# Nanobody contacts with a carrier domain-containing protein

The target is a carrier domain-containing protein from Streptomycetaceae.

Target sequence: MTLHPMVPEWLGPAEWDEAEDATGVTAPTPAELAAADPAARAALVEEYLRHEVAGILRTDPERVDPASPLTVVGIGSRTGVELQRRVHGAIGVELDLRTVLGAASITGLAAHTAESVAGVITASAARG

Starting nanobody, numbered sequentially along the chain: QVQLQESGGGLVQAGGSLRLSCAASGRSFLRLVIGWFRKAPGKEREFVAAIIVISGTTYYADSVKGRFAFSRDNAKNTVYLQMNSLKPEDTAVYYCVAKPLRNEDPSDESEYDYWGQGTQVTVSS

All structures and binding changes here are computed predictions, not measurements.

## CDR3 and CDR2 at the target's Ala35

In the first step, the CDR3 replacement L101F is predicted to tighten binding. The binder's Leu101 touches only the target's Glu32, whereas Phe101, in a shifted pose, covers the helical residues Ala31, Glu32 and Ala35. Alanines leave a shallow nonpolar surface that plausibly suits a broad ring. The binder's Ile54 also trades target Ala40 for Glu32, and its framework Arg72 gains a salt bridge to target Asp37. This variant becomes the running best.

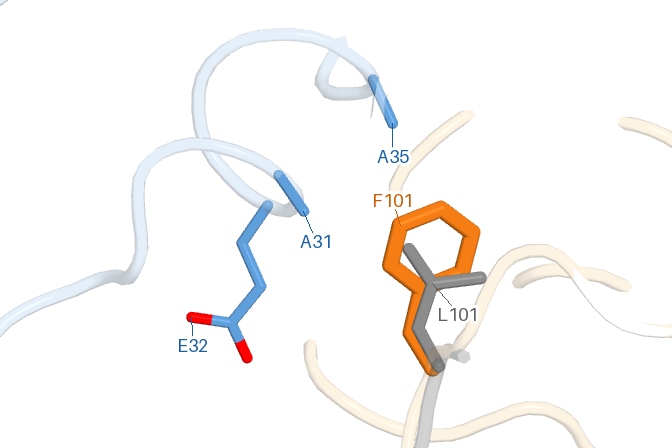
L101F beside target Ala31, Glu32 and Ala35, with the old side chain gray, the new one orange and the target blue. Only one of the repeated predictions is pictured each time, with dashes for its possible hydrogen bonds; the text goes by what most predictions agree on, which may be fewer bonds.

With S55N in CDR2, predicted recognition of the target is better. Ser55 only grazes target Ala35 and Asp37, while Asn55 hydrogen-bonds to the Ala35 backbone. The longer amide probably reaches a partner that the short hydroxyl cannot. Asn55 is carried forward.

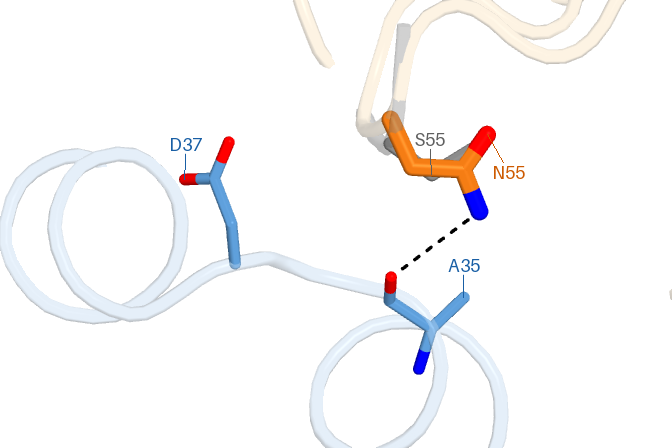
S55N near target Ala35 and Asp37.

## CDR1 and the neighboring loops

Predicted binding by the L30K, R31L, N55L variant falls far behind the running best. No reliable pose emerges, so only the old contacts can guide us. In CDR1, Leu30 brushes target Ala43 and Leu44. Arg31 hydrogen-bonds to the target's loop at Thr26 and Ala27, lies against Glu32 and Leu44, and forms a salt bridge with Glu32. Leucine side chains can supply neither those polar bonds nor that of Asn55, though the three effects cannot be separated.

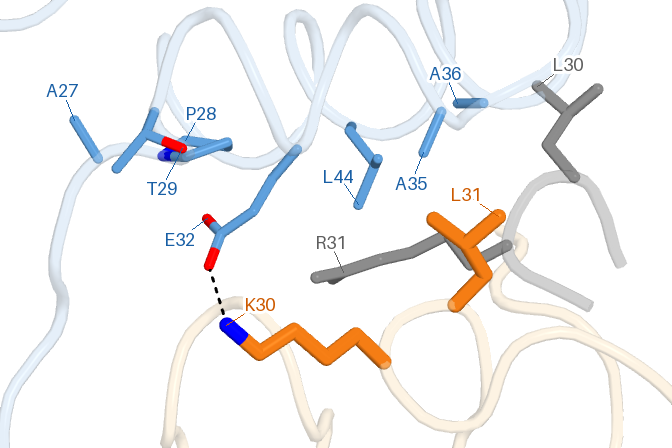
R31L and L30K near target Ala27, Glu32 and Leu44.

Together, I54N, F101A and N103F greatly reduce modelled affinity and leave the pose uncertain. In the running best, CDR2's Ile54 rests on target Glu32, Ala35, Ala36 and Leu44, while CDR3's Asn103 has no stable partner. Making position 54 polar while removing the Phe101 ring may strip away too much nonpolar contact.

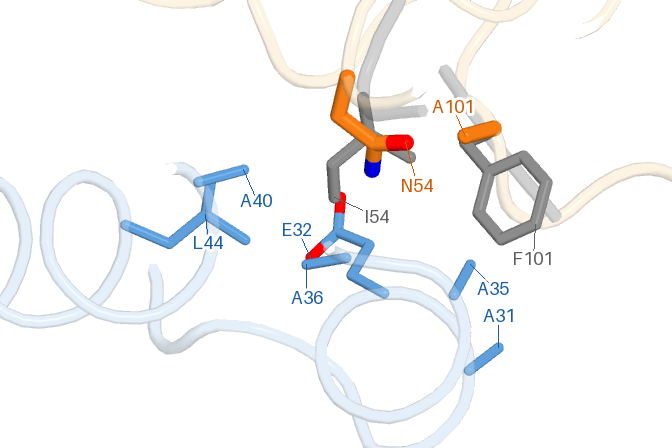
I54N and F101A near target Glu32, Ala35 and Leu44.

Introducing S28G, R31K and F101L is expected to loosen binding sharply, with no dependable pose. Glycine lacks the hydroxyl with which CDR1's Ser28 bonds to target Glu47. Lysine keeps Arg31's charge but not its branched array of hydrogen-bond donors, and leucine undoes the first step. Any of these may contribute.

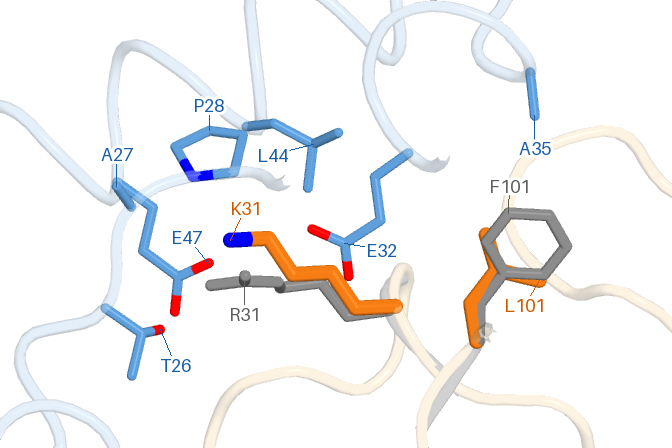
R31K and F101L near target Thr26, Ala27 and Glu32.

For N55T, predicted recognition is poorer. Thr55 merely skims target Ala35, losing the backbone hydrogen bond, and as the pose shifts, the binder's Ile54 loses Ala35 too. Like serine, threonine seems too short for this role.

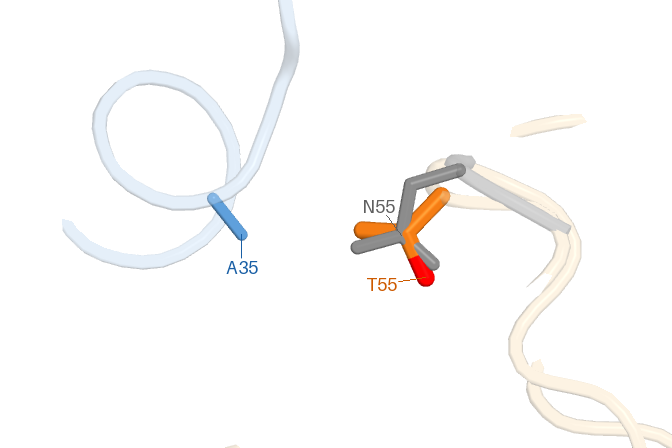
N55T beside target Ala35.

Computed binding by the S28I, R31Y, F101W variant trails the running best by a wide margin, and its placement is unresolved. The replacements remove the Ser28 hydroxyl and Arg31 charge that face target Glu47 and Glu32, and enlarge the ring at 101. Tryptophan cannot be judged separately here.

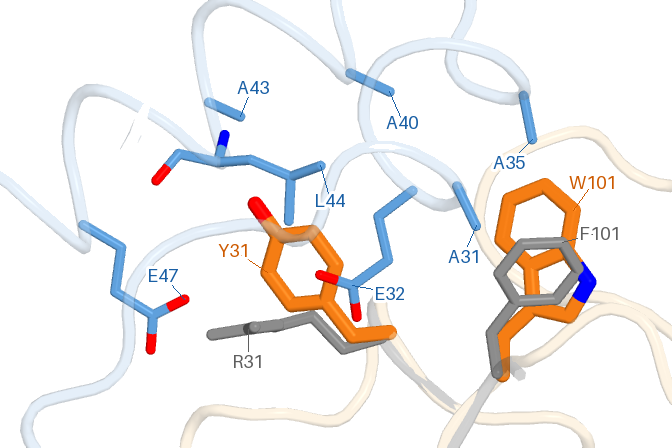
R31Y and F101W near target Glu32, Ala35 and Leu44.

The combination S28Y, R31I and I54R is strongly affinity-reducing in the model, again without a trustworthy pose. Isoleucine cannot reproduce Arg31's polar bonds, tyrosine is much bulkier than Ser28, and Arg54 brings charge to a largely nonpolar patch. Every variant that replaces Arg31 fares badly, which suggests it matters, but each carries other replacements too.

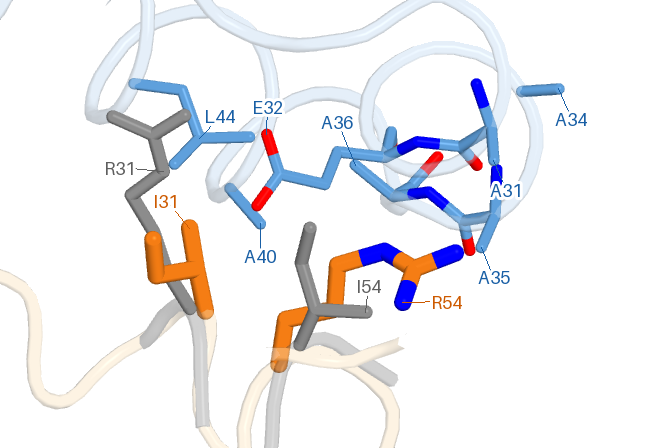
R31I and I54R near target Glu32, Ala36 and Leu44.

## Side chains in CDR3 and CDR2

Engineered into the running best, N103D is predicted to preserve binding. The pose moves, but neither Asn103 nor Asp103 holds a lasting contact, so the added charge apparently has little to act on. Asn103 stays.

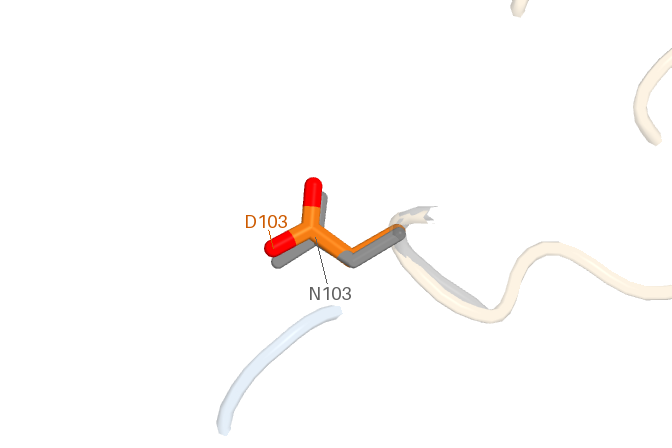
N103D, with no target residue close enough to be drawn.

In the F101H variant, modelled recognition is far poorer, and no convincing pose is found. This single replacement isolates the side chain covering target Ala31, Glu32 and Ala35. Histidine is aromatic but smaller and more polar than phenylalanine. Since even leucine supports an interface here, nonpolar character seems more important than a ring as such.

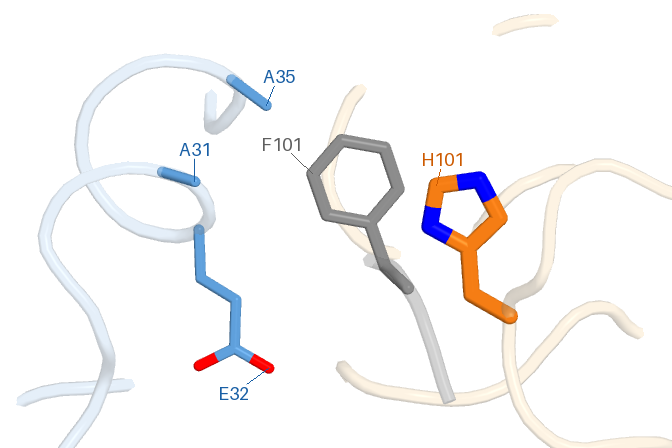
F101H beside target Ala31, Glu32 and Ala35.

Predicted binding by I54L surpasses that of the running best. Leu54 keeps isoleucine's contacts with target Glu32, Ala36 and Leu44, gives up Ala35, and adds a backbone-to-backbone hydrogen bond with Asp37. The binder's Leu30 also settles against Leu44, and its Arg27 forms a salt bridge with target Glu62. Moving the side-chain branch away from the backbone may let the loop fit more closely. Leu54 joins the running best.

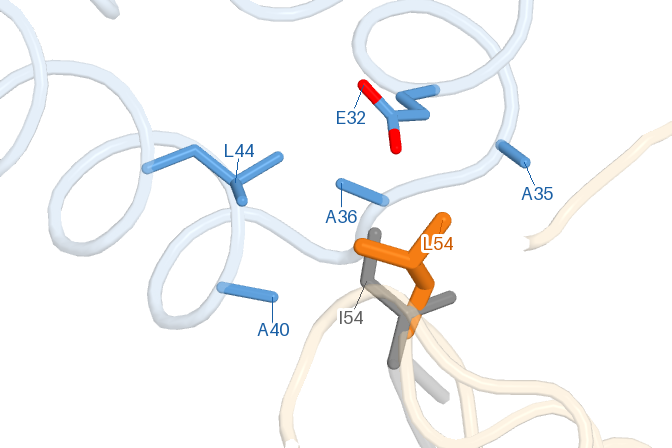
I54L among target Glu32, Ala35, Ala36, Ala40 and Leu44.

Y114H, at the end of CDR3, is computed to be affinity-neutral. Neither ring engages the target consistently, which probably explains the indifference, and Tyr114 is retained.

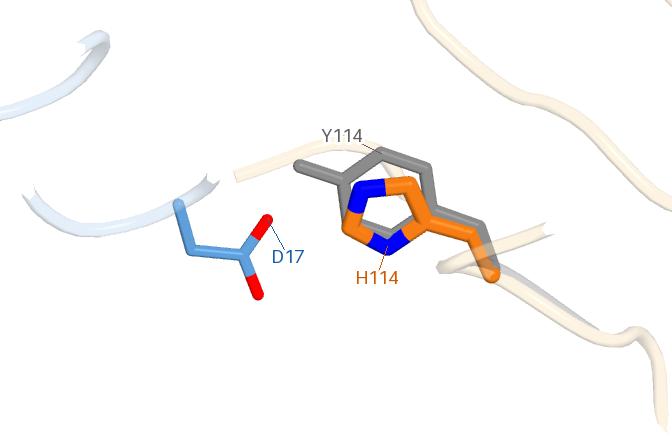
Y114H near target Asp17.

The N55Y replacement is predicted to weaken binding greatly, leaving no credible pose. Tyrosine removes the amide that bonds to the backbone of target Ala35, and its ring may be too large for the space. With the serine and threonine results, this suggests a need for both polarity and the right reach.

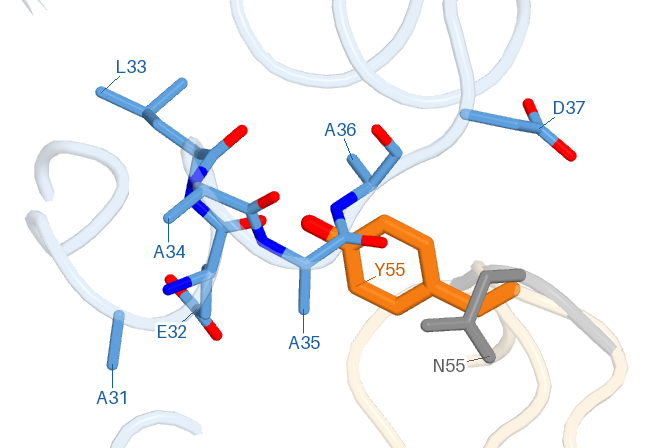
N55Y beside the target stretch from Ala31 to Asp37.

## The target's N-terminus and the loop at Asp37

With N103D, E104G and P106L together in CDR3, predicted recognition is better. None of the old residues has a stable contact. In the shifted pose, Asp103 lies against target Pro5, Gly104 makes a backbone-to-backbone hydrogen bond with Leu3, and Leu106 makes one with Met1 while its side chain meets Leu3. The binder's framework Phe47 and CDR2 Tyr59 now touch Met1, and its Ile52 touches Leu3.

Glycine adds flexibility, and replacing proline frees a backbone NH, so the loop may be better able to pair with the target's N-terminus. N103D alone was neutral in an earlier background, which points toward the other two replacements or the combination. All three are carried forward.

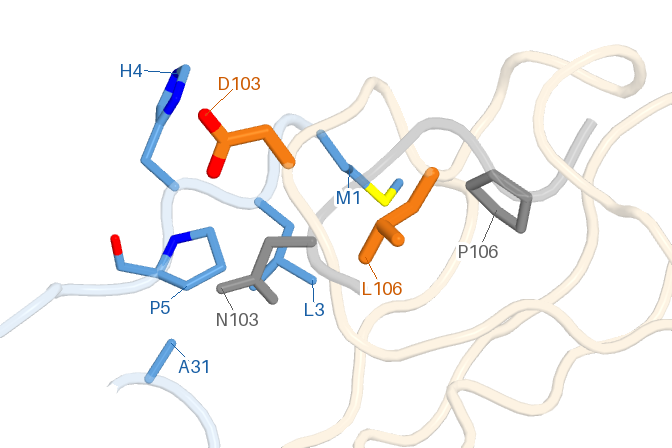
N103D and P106L near target Met1, Leu3 and Pro5.

Modelled binding by L54P trails that of the running best. Pro54 keeps target Ala36 and the backbone bond to Asp37 but loses Glu32 and Leu44. The binder's Leu30 picks up Ala40, apparently too little to offset proline's shorter reach. Leu54 stays.

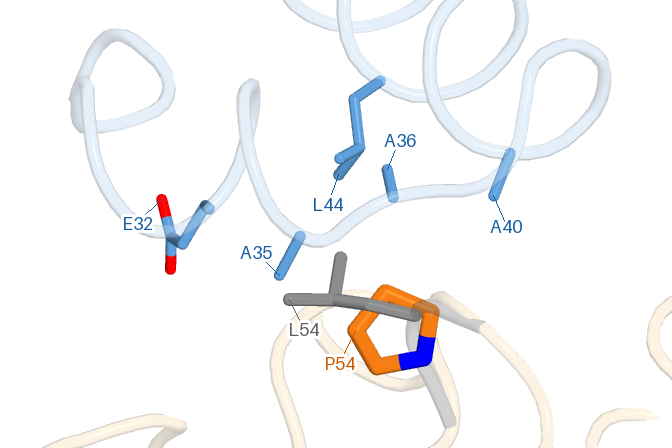
L54P among target Glu32, Ala36 and Leu44.

## The whole interface

The overall best design carries I54L, S55N, F101 in place of Leu101, N103D, E104G and P106L. It is predicted to bind far better than the starting nanobody, with a confidently modelled interface.

Final sequence: QVQLQESGGGLVQAGGSLRLSCAASGRSFLRLVIGWFRKAPGKEREFVAAIIVLNGTTYYADSVKGRFAFSRDNAKNTVYLQMNSLKPEDTAVYYCVAKPFRDGDLSDESEYDYWGQGTQVTVSS

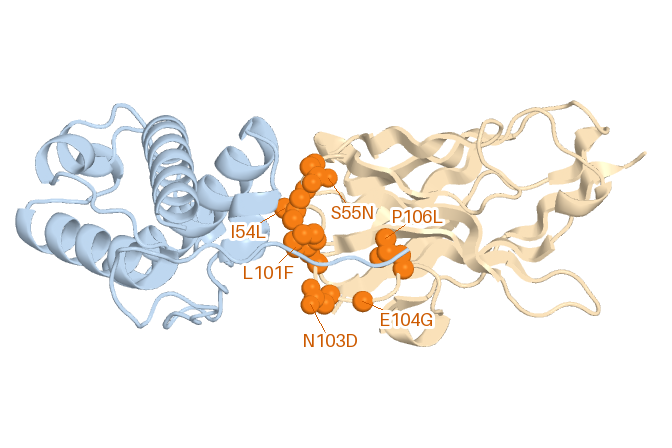
The final complex, with the target pale blue, the binder pale orange and the changed side chains as orange spheres.

The predictions favor nonpolar cover over the target's alanine-rich surface, edged with well-placed polar bonds. At binder position 101 they favor phenylalanine, which spans target Ala31, Glu32 and Ala35 and finally reaches Leu3 and Pro5 as well. At 54 they favor leucine, reaching Glu32, Ala36 and Leu44, and at 55 asparagine, bonding to the Ala35 backbone.

Binder Arg31 appears worth keeping for the target's Glu32 and the backbone of Thr26 and Ala27, although it is never tested alone. Binder Arg72, Leu30 and Arg27 add contacts with target Asp37, Leu44 and His51, respectively. At the target's N-terminus, the predictions favor a CDR3 that offers backbone hydrogen bonds, as Gly104 and Leu106 do, with nonpolar side chains around Met1 and Leu3.

They disfavor histidine at 101, proline at 54, a short hydroxyl or bulky ring at 55, and replacing several contact residues at once.